User: The target is DNA-directed RNA polymerase subunit Rpo4 from an unclassified Diapherotrites, possibly just one domain: MMDEKVLSSKQIPLIKVKEMLKELAKEGELTYEQTLTLKYADKFSKIPRTKVDKLIEELMKIDGITDDLAIKIADLLPQNEEILGLIIGKNAKISNDELTKIVKLVKSFYIPEDEKSSKKKK

The starting design is a 70-residue minibinder: NDDDDDESIEILAIRLYNQISDAIESGNIDEVIAKMRERAKSAGDDDTKEIIELPIAYARTQLALLKQQQ

Predicted starting complex, target first:
């Protein structure tokens, strides 16, 4: 039974995990597992924390988007409705019109970094 | 070329993220991690092992950070 006054711990957005690990790195070398965690966060967490917070706020204005779901969307930054559908999963009570709206909102916060891919993989 | 590989990797990473997210909320994280480690050992190549191991490392790190904030 949840106590609403205690505010249940939510999953931490990847950008916050990344920030915590970068602070730890100032004190010494990260463990191998922490290094893998940074690599994971870099794969998905592509925007700065202020934009993550703003994106989550904007997502929660959309019908059907909870704070937990907004965090997942901000972590994964889906670029199309198919990928967004995978994130939403079992309770897809969000209309096709809202799916399109969410994808457009995400794309306004994040543009894939072509420099990492460069042209093609050579 | 690369877009087929990137899409498959991204889809797998998303599915693994969902599994970890559900496990964190339900408290089943140890069992889920054990199953994912078995899958990584069975993968047969280093790239697939890494794709599975990244979310495992993330889950363990996040769980440790969440415990500190309780």
């Amino acid at each position: 039974m949840m106590d609403e006054k205690v505010l249940s711990s939510k999953q931490i957005p990847l950008i916050k995990v990344k920030e915590m690990l970068k602070e730890l790195a100032k004190e010494g070398e990260l463990t191998y597992e922490q290094t893998l965690t940074l690599k994971y966060a870099d794969k998905f967490s592509k925007i700065p924390r202020t934009k993550v917070d703003k994106l989550i706020e904007e997502l929660m204005k959309i019908d059907g988007i909870t704070d937990d779901l907004a965090i997942k969307i901000a972590d994964l930054l889906p670029q199309n409705e198919e990928i967004l559908g995978l994130i939403i999963g079992k309770n897809a009570k969000i209309s096709n019109d809202e799916l399109t709206k969410i994808v457009k909102l995400v794309k306004s916060f994040y543009i894939p970094e072509d420099e990492k891919s460069s042209k093609k993989k050579k | 070329n690369d877009d087929d590989d990137d899409e498959s990797i991204e889809i797998l990473a998303i599915r693994l993220y969902n599994q970890i997210s559900d496990a964190i909320e339900s408290g089943n994280i140890d069992e889920v991690i054990a199953k994912m480690r078995e899958r990584a050992k069975s993968a047969g190549d280093d790239d697939t092992k890494e794709i599975i191991e990244l979310p495992i490392a993330y889950a363990r790190t996040q769980l440790a950070l969440l415990k500190q904030q309780q």

Where does it sit?

Expert: Its first and third helices lie against a largely helical surface of the target. The site includes the target's loop from Lys10 to Ile12, hydrophobic residues such as Leu14, Met20, Tyr40 and Leu76, and charged ones such as Glu33, Lys39, Asp68 and Lys72. Every structure and effect described here is computed from a model of the complex, not measured.

User: The first trial is p.Leu54Gln. Is it predicted to strengthen or weaken binding?

Expert: Neither; predicted binding stays about the same. In the binder's third helix, Leu54 rests against target Leu36, Lys39 and Tyr40. Glutamine keeps the Tyr40 contact and hydrogen-bonds to target Lys43, which may offset the lost packing. Binder Leu66 also loses touch with target Ile12. The starting design remains the running best.

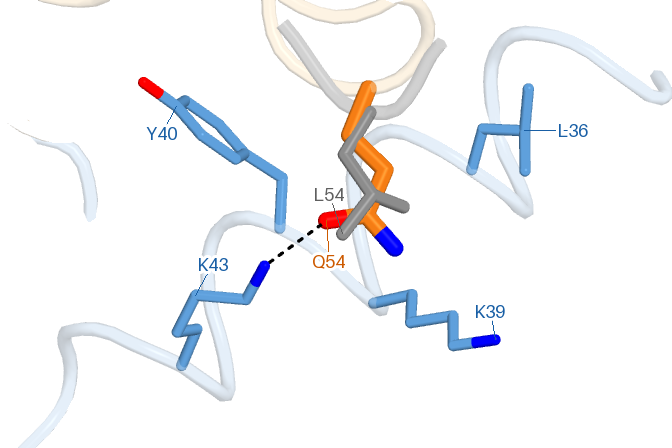
The p.Leu54Gln substitution beside target Leu36, Lys39, Tyr40 and Lys43, with the old side chain gray, the new one orange and target residues blue. Dashes in these pictures mark polar contacts in a single prediction; some don't hold up in repeat predictions, and the text doesn't count them.

User: Should I worry that p.Ile9Leu might wreck binding?

Expert: No, it seems to leave predicted binding alone. Neither side chain at this first-helix position makes a lasting contact with the target. Binder Tyr17 gains a contact with target Leu14, to no evident benefit, and Ile9 stays.

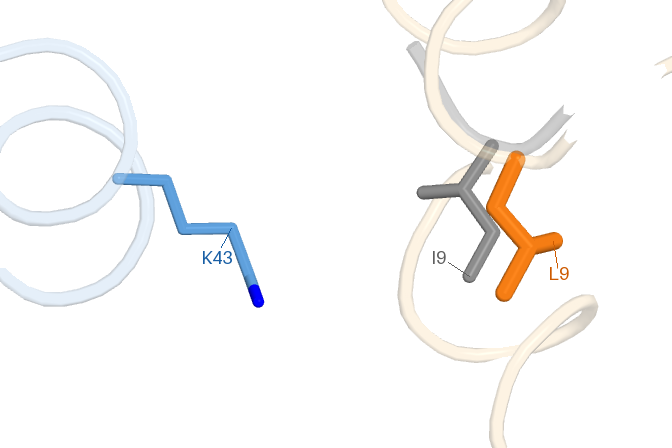
The p.Ile9Leu substitution with target Lys43.

User: Does p.Arg60His lose or gain affinity relative to the running best?

Expert: It loses predicted affinity. Binder Arg60, in the third helix, lies against target Glu33 and forms a salt bridge with it. Histidine still touches and hydrogen-bonds to Glu33, but it is shorter and mostly uncharged, so the missing charge pair is the likely cost. Binder Tyr58 also loses its hydrogen bond to target Gln11.

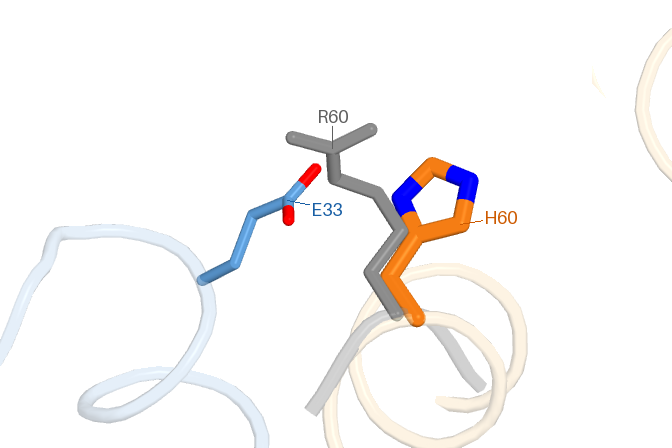
The p.Arg60His substitution with target Glu33.

User: Compare p.Arg60Tyr with the running best. Which binds more tightly?

Expert: The running best, according to the prediction. Tyrosine only grazes target Glu33 and has no positive charge to offer it. Taken with histidine, this suggests that hydrogen-bonding ability alone cannot replace the salt bridge, so binder Arg60 stays.

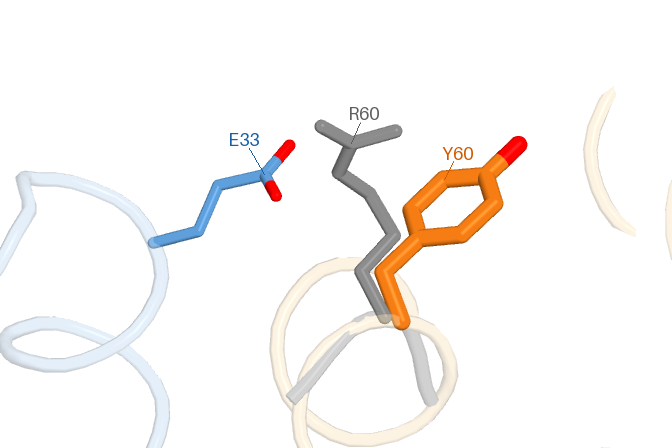
The p.Arg60Tyr substitution with target Glu33.

User: Is p.Glu25Arg predicted to strengthen or weaken binding?

Expert: It is predicted to strengthen it. In the binder's first helix, Glu25 puts a negative charge close to the equally negative target Asp68. Arginine settles against Asp68 and forms a salt bridge, so the gain plausibly comes from turning repulsion into attraction. This variant becomes the running best, and Arg25 is carried forward.

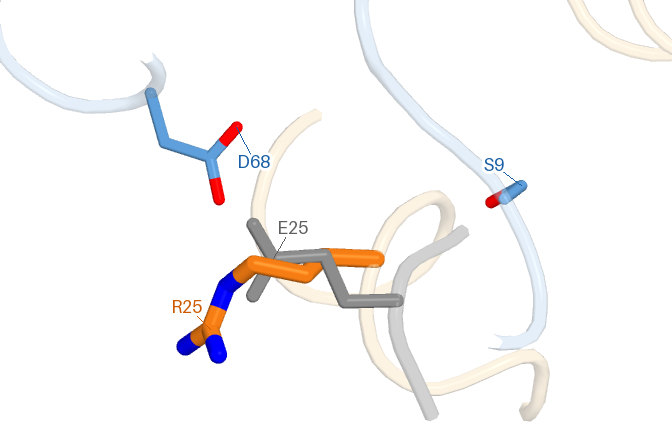
The p.Glu25Arg substitution with target Ser9 and Asp68.

User: Could p.Tyr17Leu wreck binding?

Expert: Yes, binding is predicted to worsen greatly. Binder Tyr17, in the first helix, hydrogen-bonds to target Gln11 and Asp75 while packing against target Tyr40, Lys72, Asp75 and Leu76. With leucine, the model cannot place the binder reliably, so there are no new contacts to interpret. Leucine lacks both the broad ring and the hydroxyl, and either loss could matter.

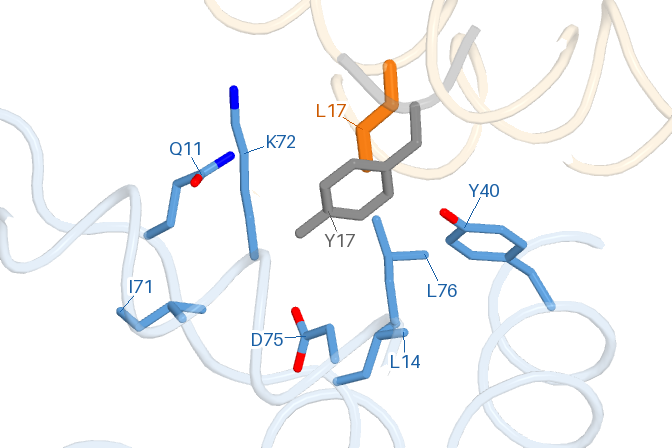
The p.Tyr17Leu substitution among target Gln11, Leu14, Tyr40, Ile71, Lys72, Asp75 and Leu76.

User: Does p.Ile14Val lose or gain affinity?

Expert: Neither gain nor loss is predicted. Binder Ile14, in the first helix, sits against target Leu76 and Ile83. Valine, one carbon smaller, only brushes those two and target Leu86 and Ile87. This hydrophobic patch apparently tolerates a looser fit, but without a gain Ile14 stays.

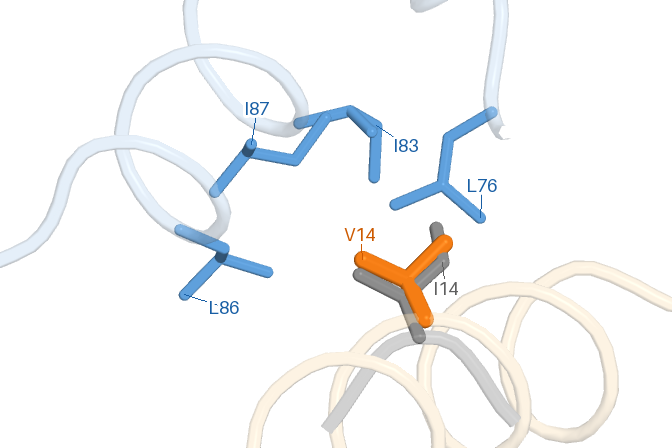
The p.Ile14Val substitution with target Leu76, Ile83, Leu86 and Ile87.

User: Which binds more tightly, p.Pro55Lys or the running best?

Expert: The running best, by a wide predicted margin. Binder Pro55, in the third helix, lies against target Tyr40, and the lysine variant has no dependable modelled placement. A long, charged side chain may be hard to accommodate so close to that ring, though no structure confirms this.

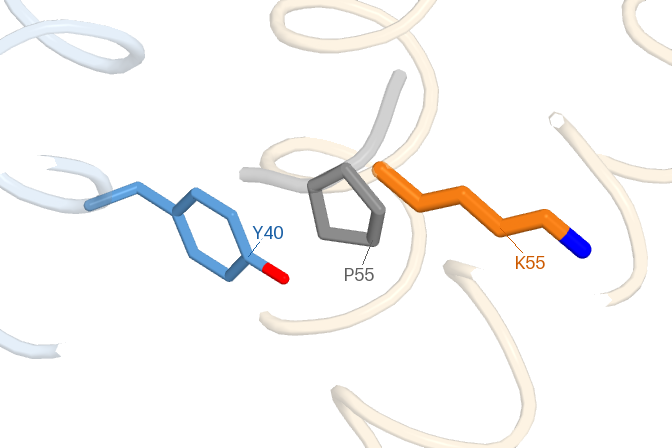
The p.Pro55Lys substitution with target Tyr40.

User: Is p.Tyr58Phe expected to strengthen or weaken binding?

Expert: Neither; predicted binding is about the same. Binder Tyr58, in the third helix, packs against target Leu14, Thr37 and Tyr40 and hydrogen-bonds to target Gln11. Phenylalanine keeps that packing and the backbone hydrogen bond to Thr37, and simply touches Gln11. The hydroxyl therefore looks dispensable, although the running best keeps Tyr58.

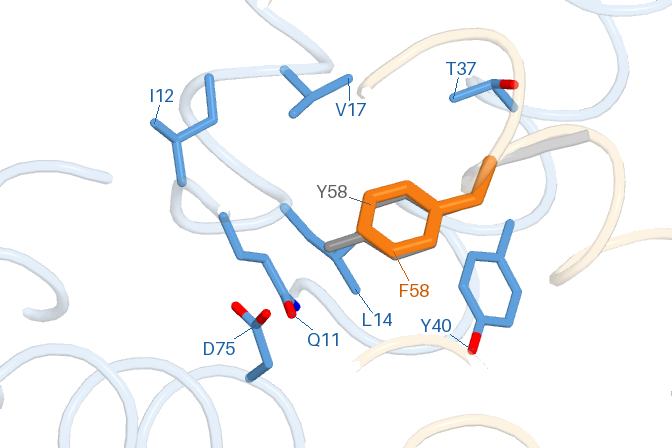
The p.Tyr58Phe substitution among target Gln11, Ile12, Leu14, Val17, Thr37, Tyr40 and Asp75.

User: I'm worried about p.Ser26Lys. Should I be?

Expert: No, predicted binding is essentially unchanged. Binder position 26 follows Arg25 in the first helix, but neither serine nor lysine makes a stable target contact there. Extra positive charge seems to achieve little without a partner, and Ser26 stays.

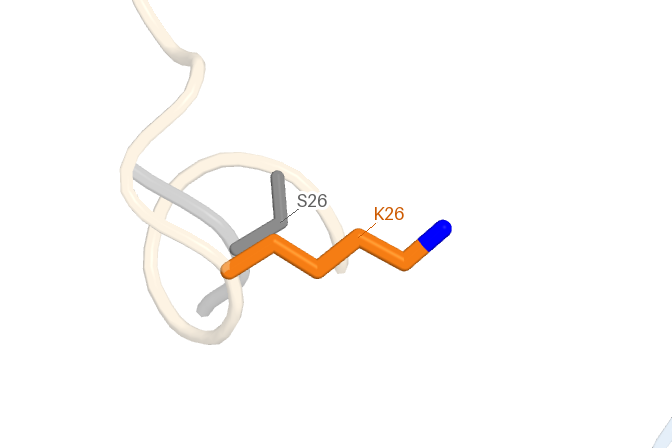
The p.Ser26Lys substitution, with no target residue near enough to draw.

User: Does p.Ile14Leu gain or lose affinity against the running best?

Expert: Neither, in the prediction. Leucine shifts the binder's packing from target Leu76 and Ile83 to target Leu86 and Ile87. Like valine, it suggests that this patch accepts aliphatic side chains of different shapes. The binder keeps Ile14.

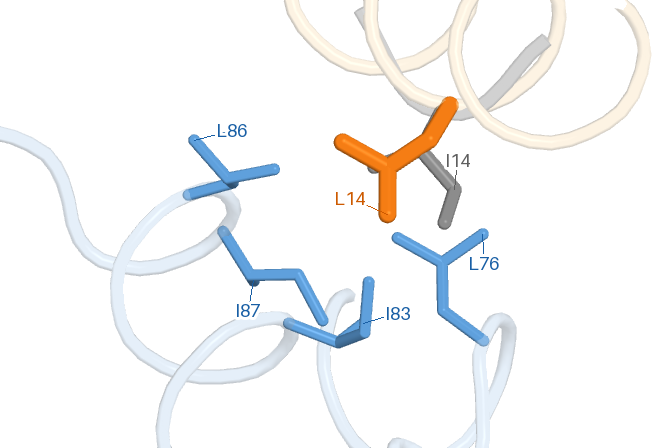
The p.Ile14Leu substitution with target Leu76, Ile83, Leu86 and Ile87.

User: Compare p.Tyr58Met with the running best. Which is tighter?

Expert: Neither; they look equivalent in the model. Methionine gives up the hydrogen bond to target Gln11 but still reaches target Leu14, Thr37 and Tyr40, and the backbone bond to Thr37 survives. Hydrophobic bulk appears sufficient here, even without a ring. Binder Tyr58 remains.

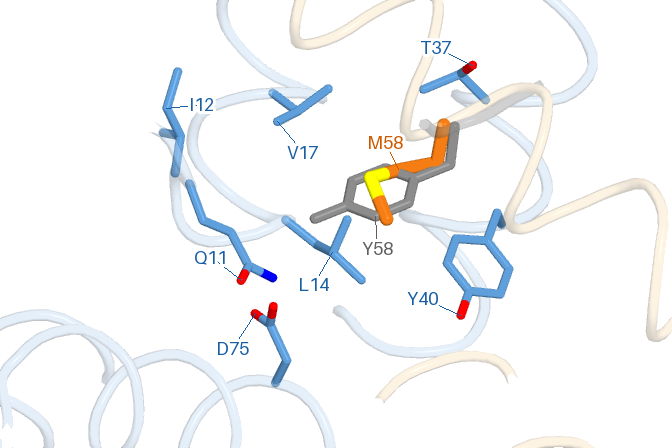
The p.Tyr58Met substitution among target Gln11, Ile12, Leu14, Val17, Thr37, Tyr40 and Asp75.

User: Is p.Glu50His predicted to strengthen or weaken binding?

Expert: It is predicted to weaken it. Binder Glu50, in the third helix, touches target Lys39 and forms a salt bridge with it, whereas histidine holds no lasting contact. The bridge between binder Asp22 and target Lys72 disappears too. Lost charge pairing is the likely explanation, and Glu50 stays.

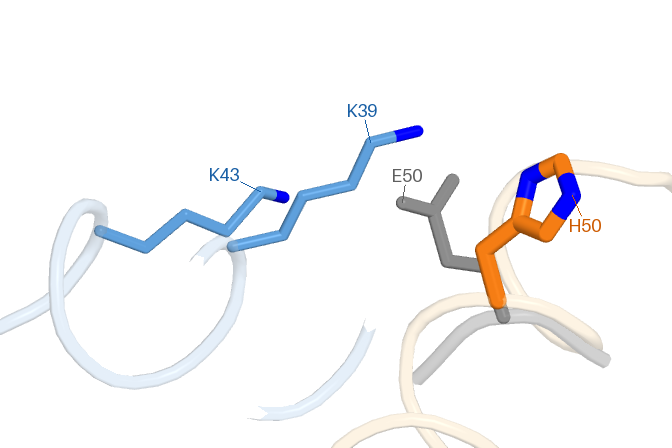
The p.Glu50His substitution with target Lys39 and Lys43.

User: Might p.Leu65Ile wreck binding?

Expert: No, it seems to leave predicted binding alone. Binder Leu65, toward the end of the third helix, rests on target Met20. Isoleucine keeps that contact and adds target Ile12 and Val17. Both side chains suit this nonpolar surface, but the wider contact brings no clear gain, so Leu65 stays.

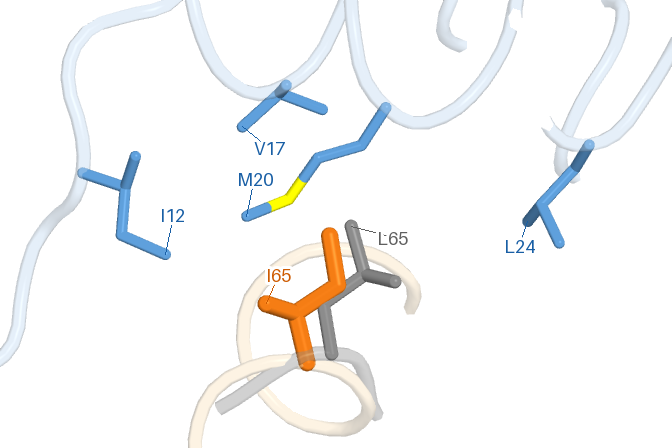
The p.Leu65Ile substitution with target Ile12, Val17, Met20 and Leu24.

User: Does p.Arg60Lys lose or gain affinity?

Expert: No gain or loss is predicted. Lysine preserves both the packing and the salt bridge with target Glu33, which histidine and tyrosine do not manage. Binder position 60 thus seems to need a long, positive side chain, with either kind sufficing. Arg60 is retained.

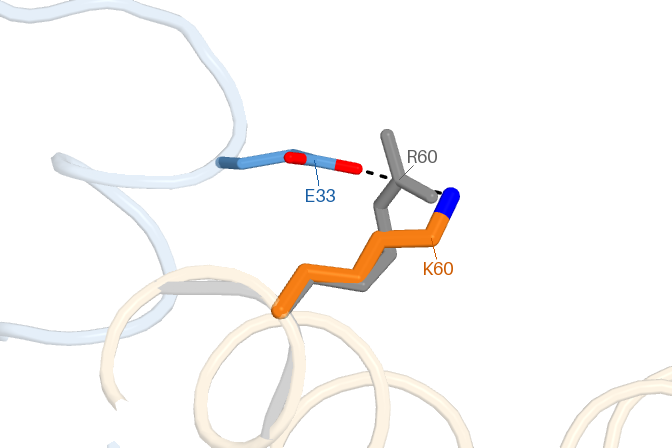
The p.Arg60Lys substitution with target Glu33.

User: Between p.Asp22Trp and the running best, which binds more tightly?

Expert: The running best is predicted to. Binder Asp22, in the first helix, forms a salt bridge with target Lys72. Tryptophan removes the charge and, despite its size, finds no consistent target contact. The bridge is apparently lost with nothing to compensate, so Asp22 stays.

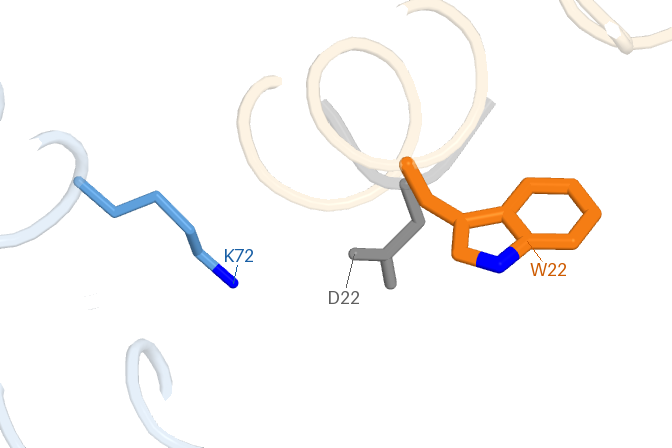
The p.Asp22Trp substitution with target Lys72.

User: Is p.Leu65Asp expected to strengthen or weaken binding?

Expert: It is expected to weaken it. Aspartate hardly reaches target Met20, on which leucine rests. Nearby, binder Thr61 loses contact with target Leu21, and binder Gln62 loses both its packing and its hydrogen bond with target Ile12. A short, charged side chain probably suits this hydrophobic surface poorly and loosens its neighbors. Binder Leu65 stays.

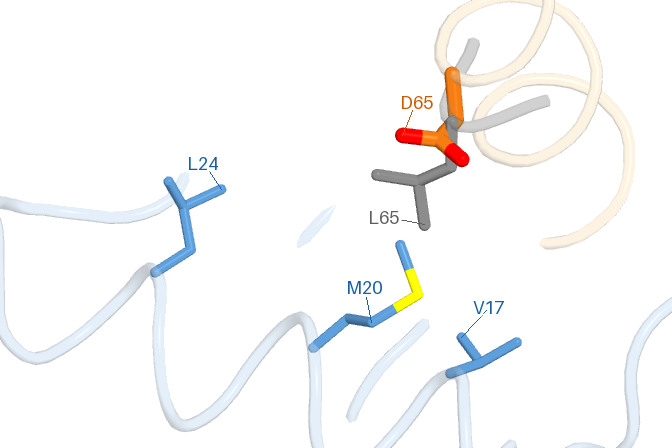
The p.Leu65Asp substitution with target Val17, Met20 and Leu24.

User: Should I worry about p.Ala57Val?

Expert: Yes, binding is predicted to worsen sharply. Binder Ala57, in the third helix, nestles against target Glu33 and Leu36, and its backbone hydrogen-bonds to target Thr37. Valine keeps the packing, but the backbone bonds from binder positions 57 and 58 to Thr37 both vanish.

Binder Glu50 and Leu54 also lose packing against target Lys39 and Lys43, respectively, while binder Tyr17 gains contact with target Leu14. The branched side chain may prop the helix away from a surface it needs to approach closely.

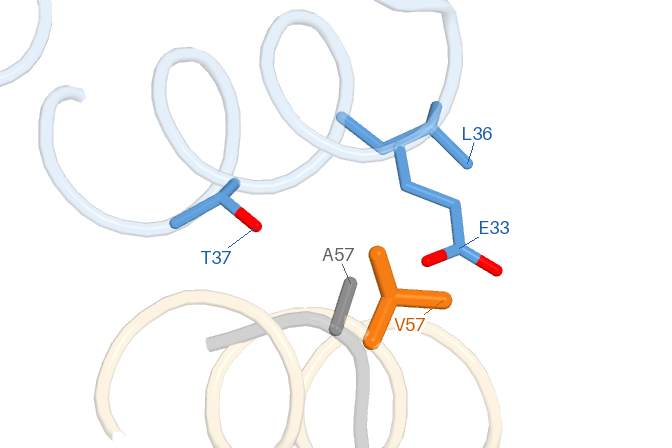
The p.Ala57Val substitution with target Glu33, Leu36 and Thr37.

User: Does p.Pro55Ser lose or gain affinity relative to the running best?

Expert: It gains predicted affinity and becomes the running best. Serine only grazes target Tyr40, where proline packs against it. Elsewhere, binder Ala13, Ile51 and Leu65 gain contacts with target Phe44, Lys43 and Val17, respectively. The binder also gives up Asp22's salt bridge to target Lys72, Glu50's packing on target Lys39 and Tyr58's backbone bond to target Thr37.

That exchange does not clearly explain the gain. Removing a proline may let the helix settle better, provided the replacement is small, which would also fit the poor result with lysine.

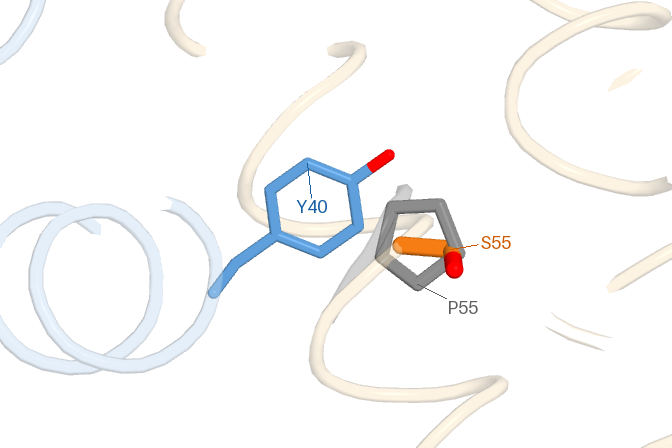
The p.Pro55Ser substitution with target Tyr40.

User: Which design is best overall?

Expert: The one carrying p.Glu25Arg + p.Pro55Ser. It is predicted to bind far better than the starting design, and its interface is modelled with confidence.

Its sequence is: NDDDDDESIEILAIRLYNQISDAIRSGNIDEVIAKMRERAKSAGDDDTKEIIELSIAYARTQLALLKQQQ

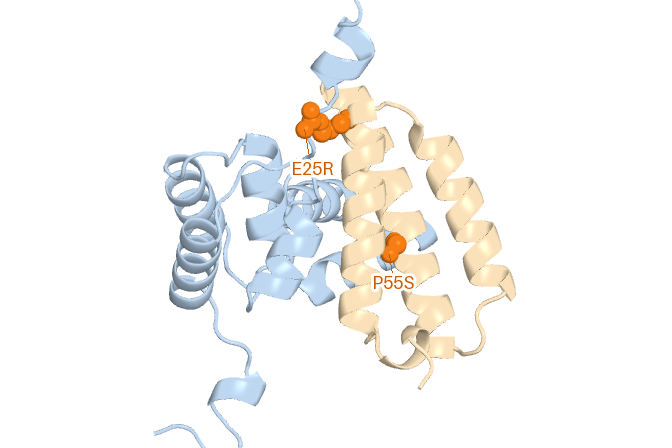
The whole final complex, with the target pale blue, the binder pale orange and the side chains changed by p.Glu25Arg + p.Pro55Ser as orange spheres.

User: What does this target want from a binder?

Expert: The predictions favor tyrosine at binder position 17, bonding to target Gln11 and Asp75 and packing against target Lys72 and Leu76. They also favor small residues where the third helix comes close: alanine at binder position 57 beside target Thr37, and serine at 55 near target Tyr40.

Charges do best when they complement the target. That means arginine at binder position 25 for target Asp68, arginine or lysine at 60 for target Glu33, and glutamate at 50 for target Lys39. Aspartate beats tryptophan at binder position 22, although its salt bridge is absent from the final model.

The hydrophobic contacts are more forgiving. Binder position 14 accepts isoleucine, valine or leucine; 58 accepts tyrosine, phenylalanine or methionine; and 65 accepts leucine or isoleucine. Binder position 54 even tolerates glutamine.

The predictions argue against a negative charge facing target Asp68, aspartate against target Met20, and neutral replacements for the binder's salt-bridging residues. The largest predicted losses come from leucine at binder position 17, lysine at 55 and valine at 57.